# Mutants of a nanobody designed against the ATP synthase epsilon chain

The target was the ATP synthase epsilon chain from Actinomycetes.

Target sequence: MAALHVELVSAERQVWAGGASRLSVRTVEGELGVMPGHEPLLAVLADGEVRITATEGESLTAVVSGGFVSVDHDRAVVVAEDVDVQGAAGSASR

Starting nanobody, numbered sequentially: QLQLVESGGGLVQAGGSMRLSCAASGFTLDNYVGWHRQAPGKQRELVAKIVLGRISYDDSVKGRFTISRDNTKNTVYLQMNSLKVEDTAVYYCAAVSVEGTKANFYWGQGTQVTVSS

Modelled complex:
């Protein structure tokens, strides 16, 4: 099973880290979906939603501002000044 | 060993100018550098940032403040013109370093800027 390692970091803490099948972010160029095998990229985040579909455990939806996303070799780091975690909906129960 | 050090703060009269500097040591300034400020009794707020070469300013400082960086000196600057009493705050430098899959925010100790009327 292919997986992306995702880390979401705010100015104050690590908000989420783990394996994911998909990461969706909004960049200043438009929406971006990242899955395992995605080519390297570096992009400025627009204010908006980040969605992480976890391979295990709880998925995450958050609203972020003020950062960037870095993807390389199936690793993605989302850095944002502020992260507002939305109601947890990404687990199987929602 | 990894640190950001701000300098250049002090007392200035309203309408005056001041330049802040922030030098990084132990790591290279890269994808995110910025200036934040915290006035007494208020939350820390963004002033200006450079993210992947894109410059942004808080609306309250647009046209008066200019952020810049000198990569050869591993330093970021904040030029502050037409200063107002409401610009009085401790000014903090911030930067992000990414090592592999780990990102860290670094903050300086802050430098006081006081604008007198």
């Amino acid at each position: 099973m292919a997986a992306l390692h995702v880390e979401l970091v705010s100015a104050e803490r690590q908000v989420w880290a783990g394996g994911a099948s998909r990461l969706s972010v909004r960049t200043v160029e438009g929406e971006l979906g990242v899955m395992p095998g995605h080519e390297p990229l570096l992009a400025v985040l627009a204010d908006g939603e980040v969605r992480i579909t976890a391979t295990e455990g709880e998925s995450l939806t958050a609203v972020v501002s003020g950062g960037f996303v870095s993807v390389d070799h199936d690793r993605a780091v989302v850095v944002a000044e502020d992260v507002d975690v939305q109601g947890a909906a990404g687990s199987a129960s929602r | 060993q990894l640190q950001l050090v701000e300098s250049g703060g002090g007392l200035v009269q309203a309408g005056g100018s001041m330049r802040l500097s922030c030098a990084a040591s132990g790591f290279t300034l890269d994808n995110y550098v910025g200036w934040h400020r915290q006035a007494p009794g208020k939350q820390r707020e963004l002033v200006a940032k450079i993210v992947l070469g894109r410059i942004s300013y808080d609306d309250s400082v647009k046209g008066r403040f200019t952020i810049s960086r000198d990569n050869t000196k591993n330093t970021v600057y904040l030029q502050m013109n037409s200063l107002k009493v409401e610009d009085t705050a401790v000014y903090y430098c911030a930067a992000v370093s990414v090592e592999g899959t780990k990102a860290n925010f670094y903050w300086g100790q802050g430098t006081q800027v006081t604008v007198s009327s």

All structures and binding effects described here were computed, and would need to be confirmed by experiment.

## Contact residues of the binding loops

The starting design served as the current lead when binder asparagine 31 was mutated to aspartate and tyrosine 32 to phenylalanine. Predicted binding was severely impaired. Both CDR1 residues had rested against target Phe68, with Asn31 also touching target Leu42 and Tyr32 hydrogen-bonding to target Glu81. The mutant could not be placed reliably on the target. The missing hydroxyl or the new charge beside hydrophobic residues may have been responsible.

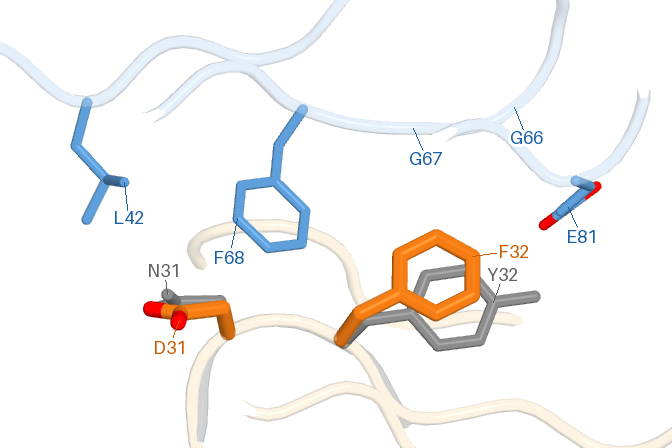
Asparagine 31 to aspartate and tyrosine 32 to phenylalanine, overlaid on the lead's pose near target Leu42, Phe68 and Glu81, with old side chains gray, new ones orange and target residues blue. Only one of the repeated predictions is pictured each time, with dashes for its possible hydrogen bonds; some don't hold up in repeat predictions, and the text doesn't count them.

Mutating valine 51 to lysine in CDR2 appeared to leave predicted affinity far lower. The valine had lain against target Val44 and Phe68, a nonpolar patch probably unable to accommodate a long, charged side chain. No convincing complex emerged.

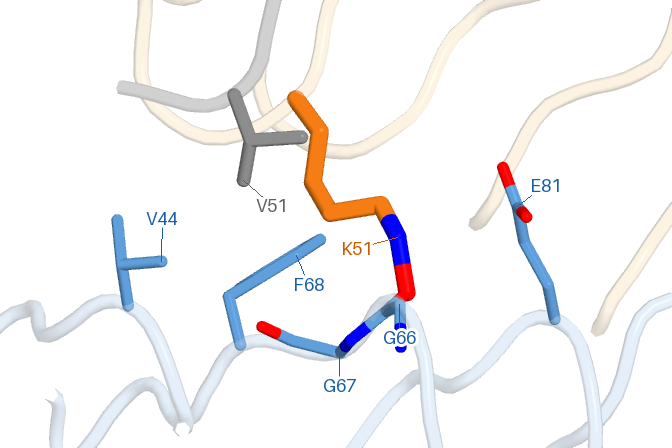
Valine 51 to lysine, near target Val44, Phe68 and Glu81.

In CDR3, alanine 103 to arginine seemed to diminish modelled affinity sharply. Ala103 had hydrogen-bonded to target Glu7 through its backbone. Arginine could in principle do the same, so its bulk or charge was the likelier problem, although the mutant's position was too uncertain to tell.

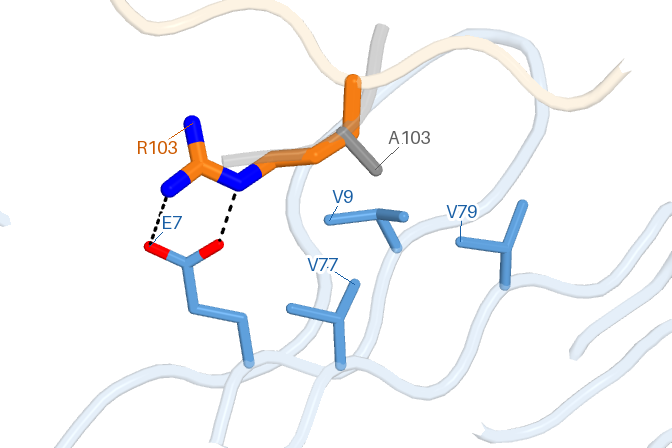
Alanine 103 to arginine, near target Glu7, Val9, Val77 and Val79.

The threonine 101 to lysine mutant showed much poorer predicted binding. This CDR3 threonine had touched target His5 and Arg75, and the mutant had no well-defined binding mode. Repulsion between the lysine and target Arg75 was one plausible cause.

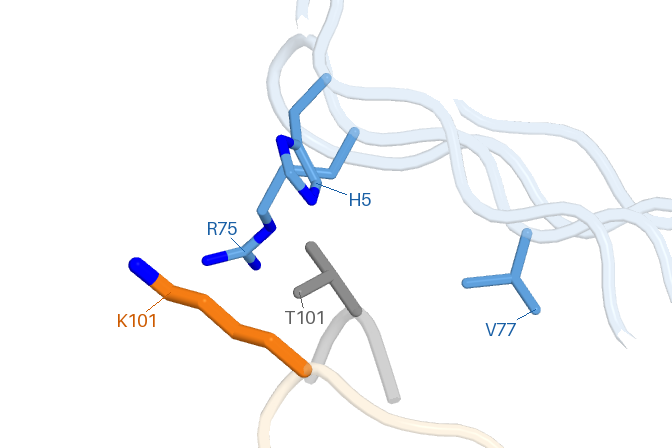
Threonine 101 to lysine, overlaid on the lead's pose near target His5 and Arg75.

With tyrosine 32 mutated to histidine and threonine 101 to aspartate, computed binding was impaired. The shorter histidine may have failed to reproduce the tyrosine's contacts with target Phe68 and Glu81, whatever attraction aspartate offered target Arg75. The structure was unreliable, however, and the two effects could not be separated.

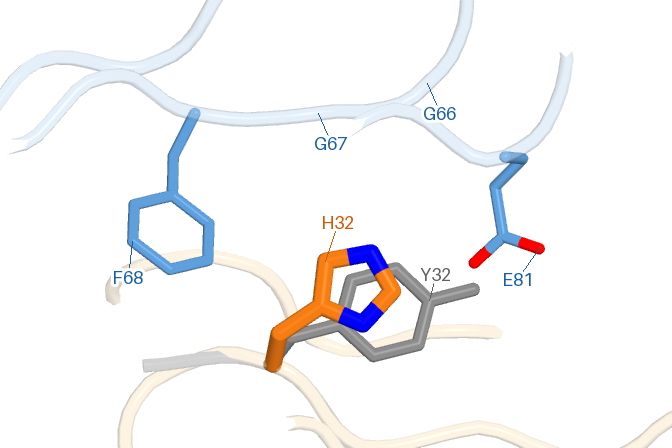
Tyrosine 32 to histidine, near target Phe68 and Glu81.

Combining leucine 52 to glutamine with phenylalanine 105 to histidine left expected affinity far lower. Leu52 in CDR2 had covered target Leu42, Ala43, Val44 and Phe68, while Phe105 in CDR3 had met target Ser10, Ala11 and Val79. Both mutations put polar groups against largely nonpolar surfaces, which may explain why no credible complex was obtained. The starting design remained the current lead.

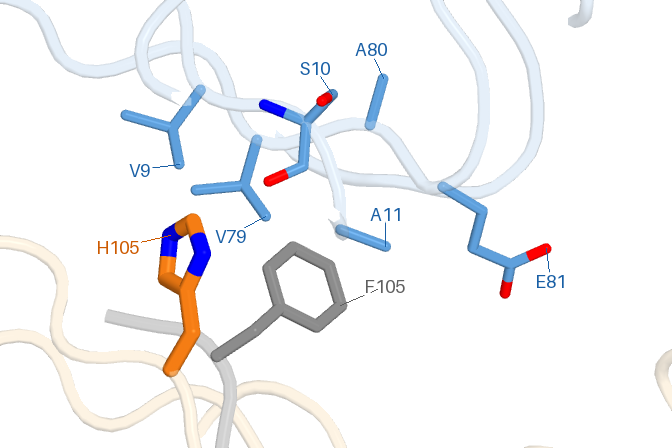
Phenylalanine 105 to histidine, overlaid on the lead's pose near target Ser10, Ala11 and Val79.

## CDR3 and the strands it faces

Mutating binder glycine 100 to proline seemed to enhance predicted affinity. The glycine had made no persistent contact, whereas the proline's backbone hydrogen-bonded to target Arg75. Because proline restricts backbone motion, it may have held the loop in a shape suited to that bond. This mutant became the current lead.

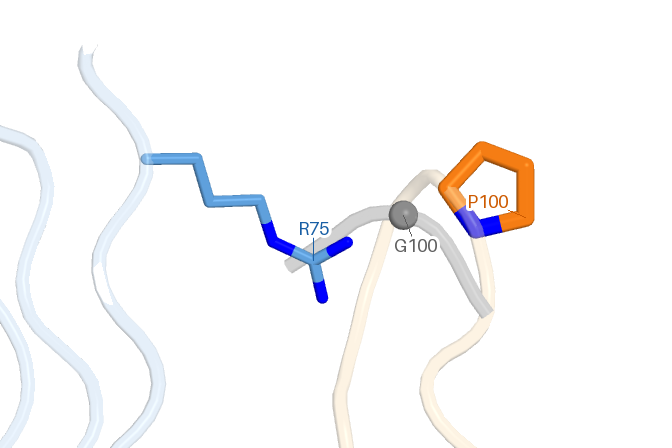
Glycine 100 to proline, near target Arg75.

The phenylalanine 105 to serine mutant showed much poorer computed binding. Serine hydrogen-bonded to the backbone of target Ser10 and Ala11 but no longer reached target Val79. Packing also shifted elsewhere, with binder Val96 trading target Phe68 for Ala11. The new polar bonds apparently could not compensate for the loss of an aromatic ring.

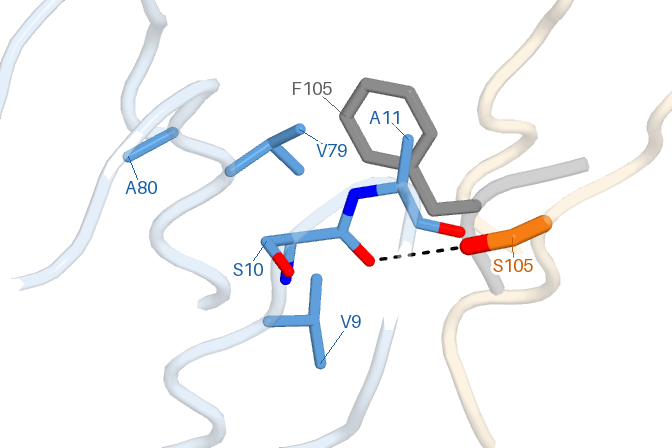
Phenylalanine 105 to serine, near target Ser10, Ala11 and Val79.

Modelled binding was greatly impaired when phenylalanine 105 was mutated to valine. No dependable structure resulted, but valine was probably too short to span target Ser10, Ala11 and Val79 as the ring had. Hydrophobicity alone seemed insufficient here.

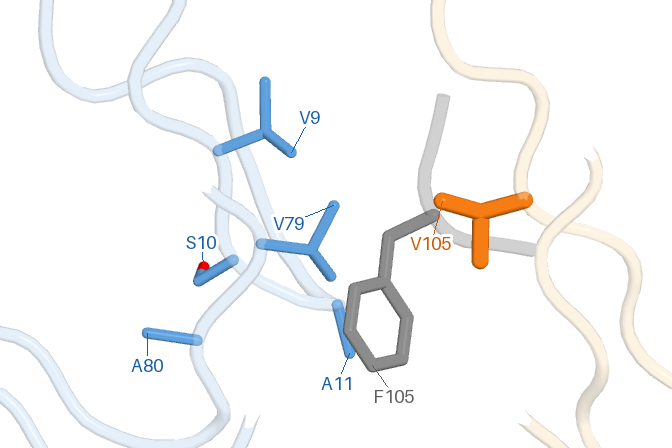
Phenylalanine 105 to valine, near target Ser10, Ala11 and Val79.

Together, glutamate 99 to serine and lysine 102 to serine appeared to leave predicted affinity higher. Position 99 kept its backbone hydrogen bond to target Arg75, and Ser102 added another, where the lysine had only grazed target Glu7 and Arg75. Binder Phe105 gained contact with target Glu81, while binder Ala103 lost its bond to target Glu7. Removing a positive charge near the arginine may have helped, although neither mutation was tested alone. Both were carried forward.

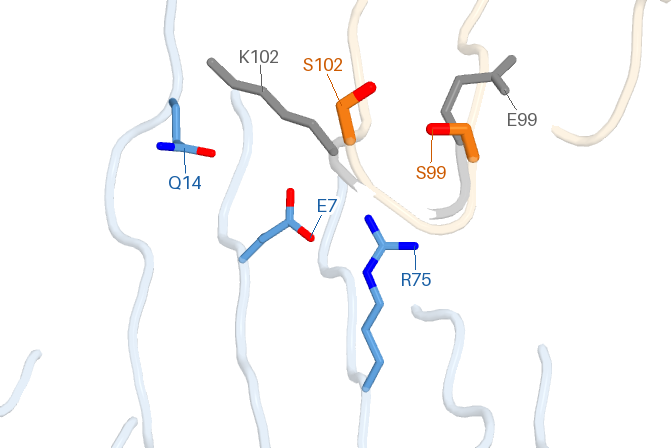
Glutamate 99 to serine and lysine 102 to serine, near target Glu7, Gln14 and Arg75.

Mutating asparagine 104 to alanine seemed to enhance computed affinity. The asparagine had lacked a stable partner, and the alanine only brushed target Val9, while binder Val98 lost contact with target Phe68. These small changes did not readily explain the gain. The mutation was kept in the current lead.

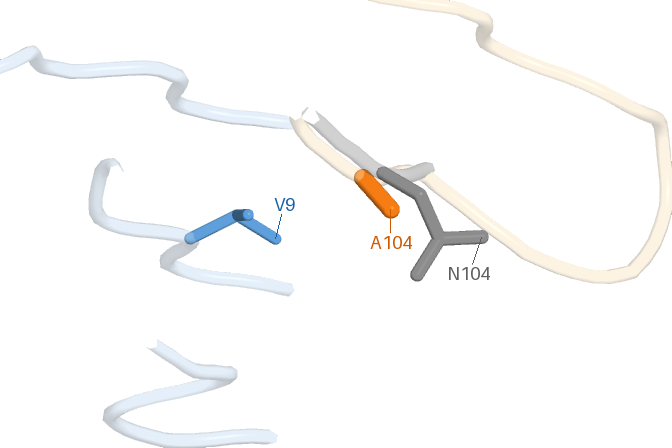
Asparagine 104 to alanine, near target Val9.

## The surface around target Phe68 and Glu81

The binder's tyrosine 32 to phenylalanine mutant showed poorer predicted binding. The ring still lay against target Phe68 and Glu81, but its hydrogen bond to the glutamate was gone. Binder His36, in the framework, switched from touching that glutamate to hydrogen-bonding with it, apparently without making up the loss. Since only a hydroxyl had been removed, the comparison suggested that this group itself contributed.

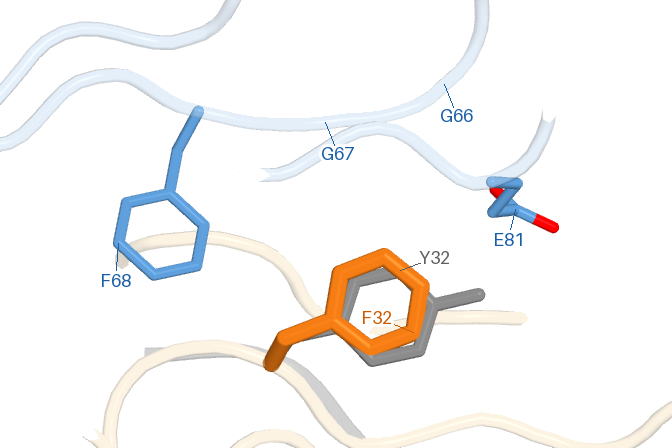
Tyrosine 32 to phenylalanine, near target Phe68 and Glu81.

Computed binding was essentially preserved on mutating arginine 54 to methionine. The CDR2 arginine had rested on target Val28 and Val44, whereas methionine only skimmed the latter. Those contacts therefore seemed to matter little, and the current lead kept its arginine.

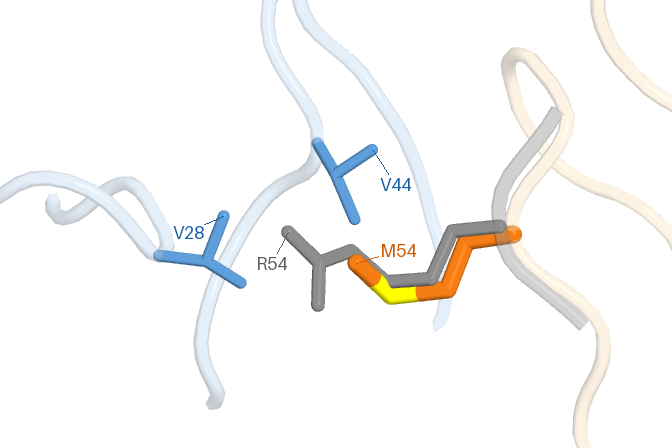
Arginine 54 to methionine, near target Val28 and Val44.

Pairing asparagine 31 to glycine with valine 96 to isoleucine left predicted affinity about where it was. Gly31 scarcely reached target Phe68, and Ile96 in CDR3 lost that contact while retaining target Val79. Among other shifts, binder Arg44 gained a salt bridge to target Glu12 and binder Ser99 lost its bond to target Arg75. Gains and losses may have cancelled, and neither mutation was adopted.

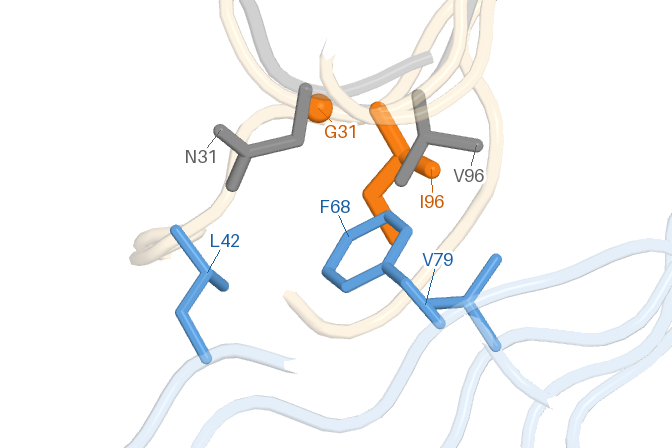
Asparagine 31 to glycine and valine 96 to isoleucine, near target Leu42, Phe68 and Val79.

Mutating valine 51 to glycine seemed to diminish modelled affinity greatly. Glycine offered no side chain to target Val44 and Phe68, and the binder's placement became uncertain. Taken with the lysine mutant, this suggested a need for a compact nonpolar group.

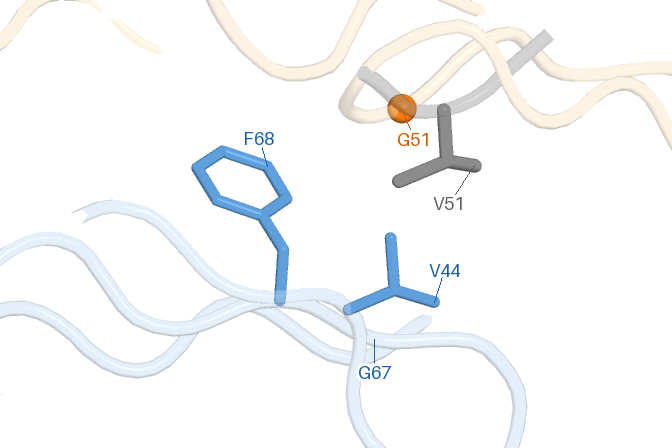
Valine 51 to glycine, near target Val44, Gly67 and Phe68.

## The hydrophobic contacts at target Val79 and Val44

The binder's valine 96 to leucine mutant showed far poorer predicted binding. Valine had bridged target Phe68 and Val79, and no trustworthy complex was found with leucine. Because isoleucine had been tolerated, albeit alongside another mutation, the position may favor a side chain that branches close to the backbone.

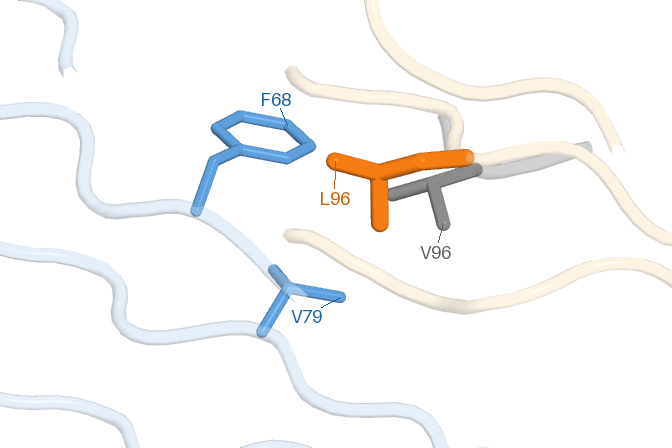
Valine 96 to leucine, near target Phe68 and Val79.

Expected binding was severely impaired by mutating phenylalanine 105 to leucine. In the current lead, the ring reached target Ser10, Ala11, Val79, Ala80 and Glu81. The mutant could not be positioned with confidence, suggesting that even a sizeable aliphatic group was a poor substitute for a broad, flat ring.

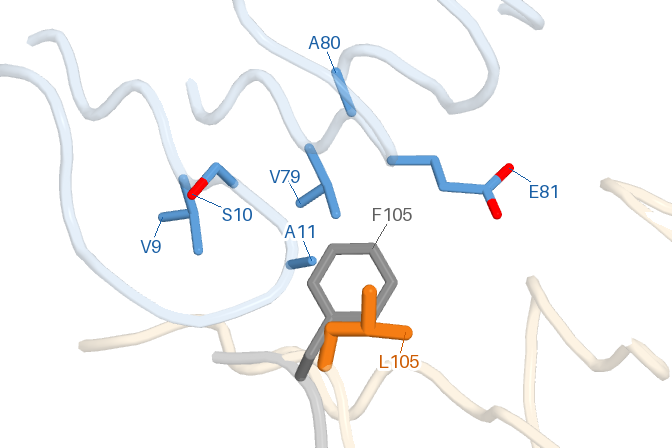
Phenylalanine 105 to leucine, near target Ser10, Ala11, Val79, Ala80 and Glu81.

Mutating leucine 52 to methionine and arginine 54 to threonine appeared to leave computed affinity far lower. Met52 retained target Leu42, Ala43 and Val44 but missed Phe68, and Thr54 made no lasting contact. The earlier tolerance at position 54 pointed toward position 52 as the cause, although an effect of threonine could not be excluded.

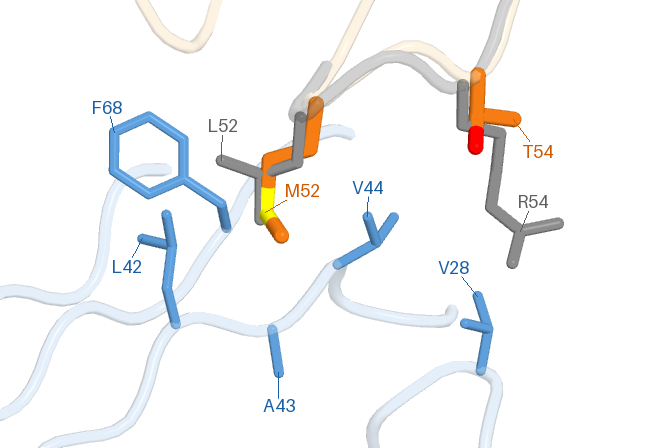
Leucine 52 to methionine and arginine 54 to threonine, near target Val28, Leu42, Val44 and Phe68.

Valine 96 to leucine, combined with threonine 101 to aspartate, seemed to diminish predicted affinity sharply. Leu96 still met target Phe68 and Val79, while Asp101 only lightly touched target Glu7 and Arg75. Among several rearrangements, binder Phe105 lost target Ala80 and Glu81, and binder His36 also lost that glutamate. Leucine, already unfavorable alone, may have displaced its neighbors.

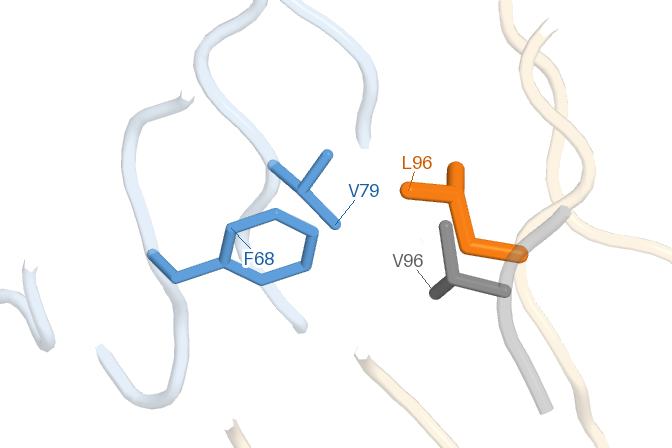
Valine 96 to leucine, near target Phe68 and Val79.

## The interface as a whole

The best design carried four CDR3 mutations: glutamate 99 to serine, glycine 100 to proline, lysine 102 to serine and asparagine 104 to alanine. It was predicted to bind far better than the starting nanobody, and its interface was modelled with confidence.

Best sequence: QLQLVESGGGLVQAGGSMRLSCAASGFTLDNYVGWHRQAPGKQRELVAKIVLGRISYDDSVKGRFTISRDNTKNTVYLQMNSLKVEDTAVYYCAAVSVSPTSAAFYWGQGTQVTVSS

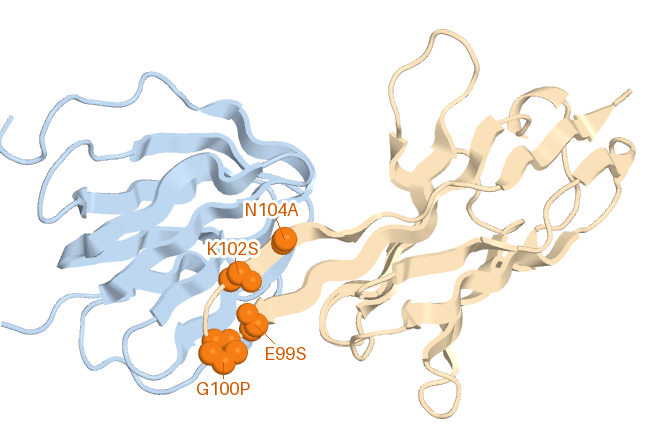
The final complex, with the target pale blue, the binder pale orange and side chains that differ from the start shown as orange spheres.

The predictions favored a binder that closely fitted the nonpolar surface formed by target Leu42, Val44, Phe68 and Val79. On the binder, this meant a compact valine at 51, probably leucine at 52, valine or possibly isoleucine at 96, and phenylalanine at 105. Target Glu81 was served by a hydrogen bond from binder Tyr32 and a salt bridge from binder Lys49, although the latter was never varied. In CDR3, proline at 100 and small, uncharged residues at 99, 102 and 104 were preferred, with the loop engaging target Arg75 through its backbone. Binder positions 31 and 54 appeared to allow some variation.

The predictions argued against lysine or glycine at binder position 51, leucine at 96, long cationic side chains at 101 or 103, removal of the Tyr32 hydroxyl, and smaller or more polar replacements for Phe105.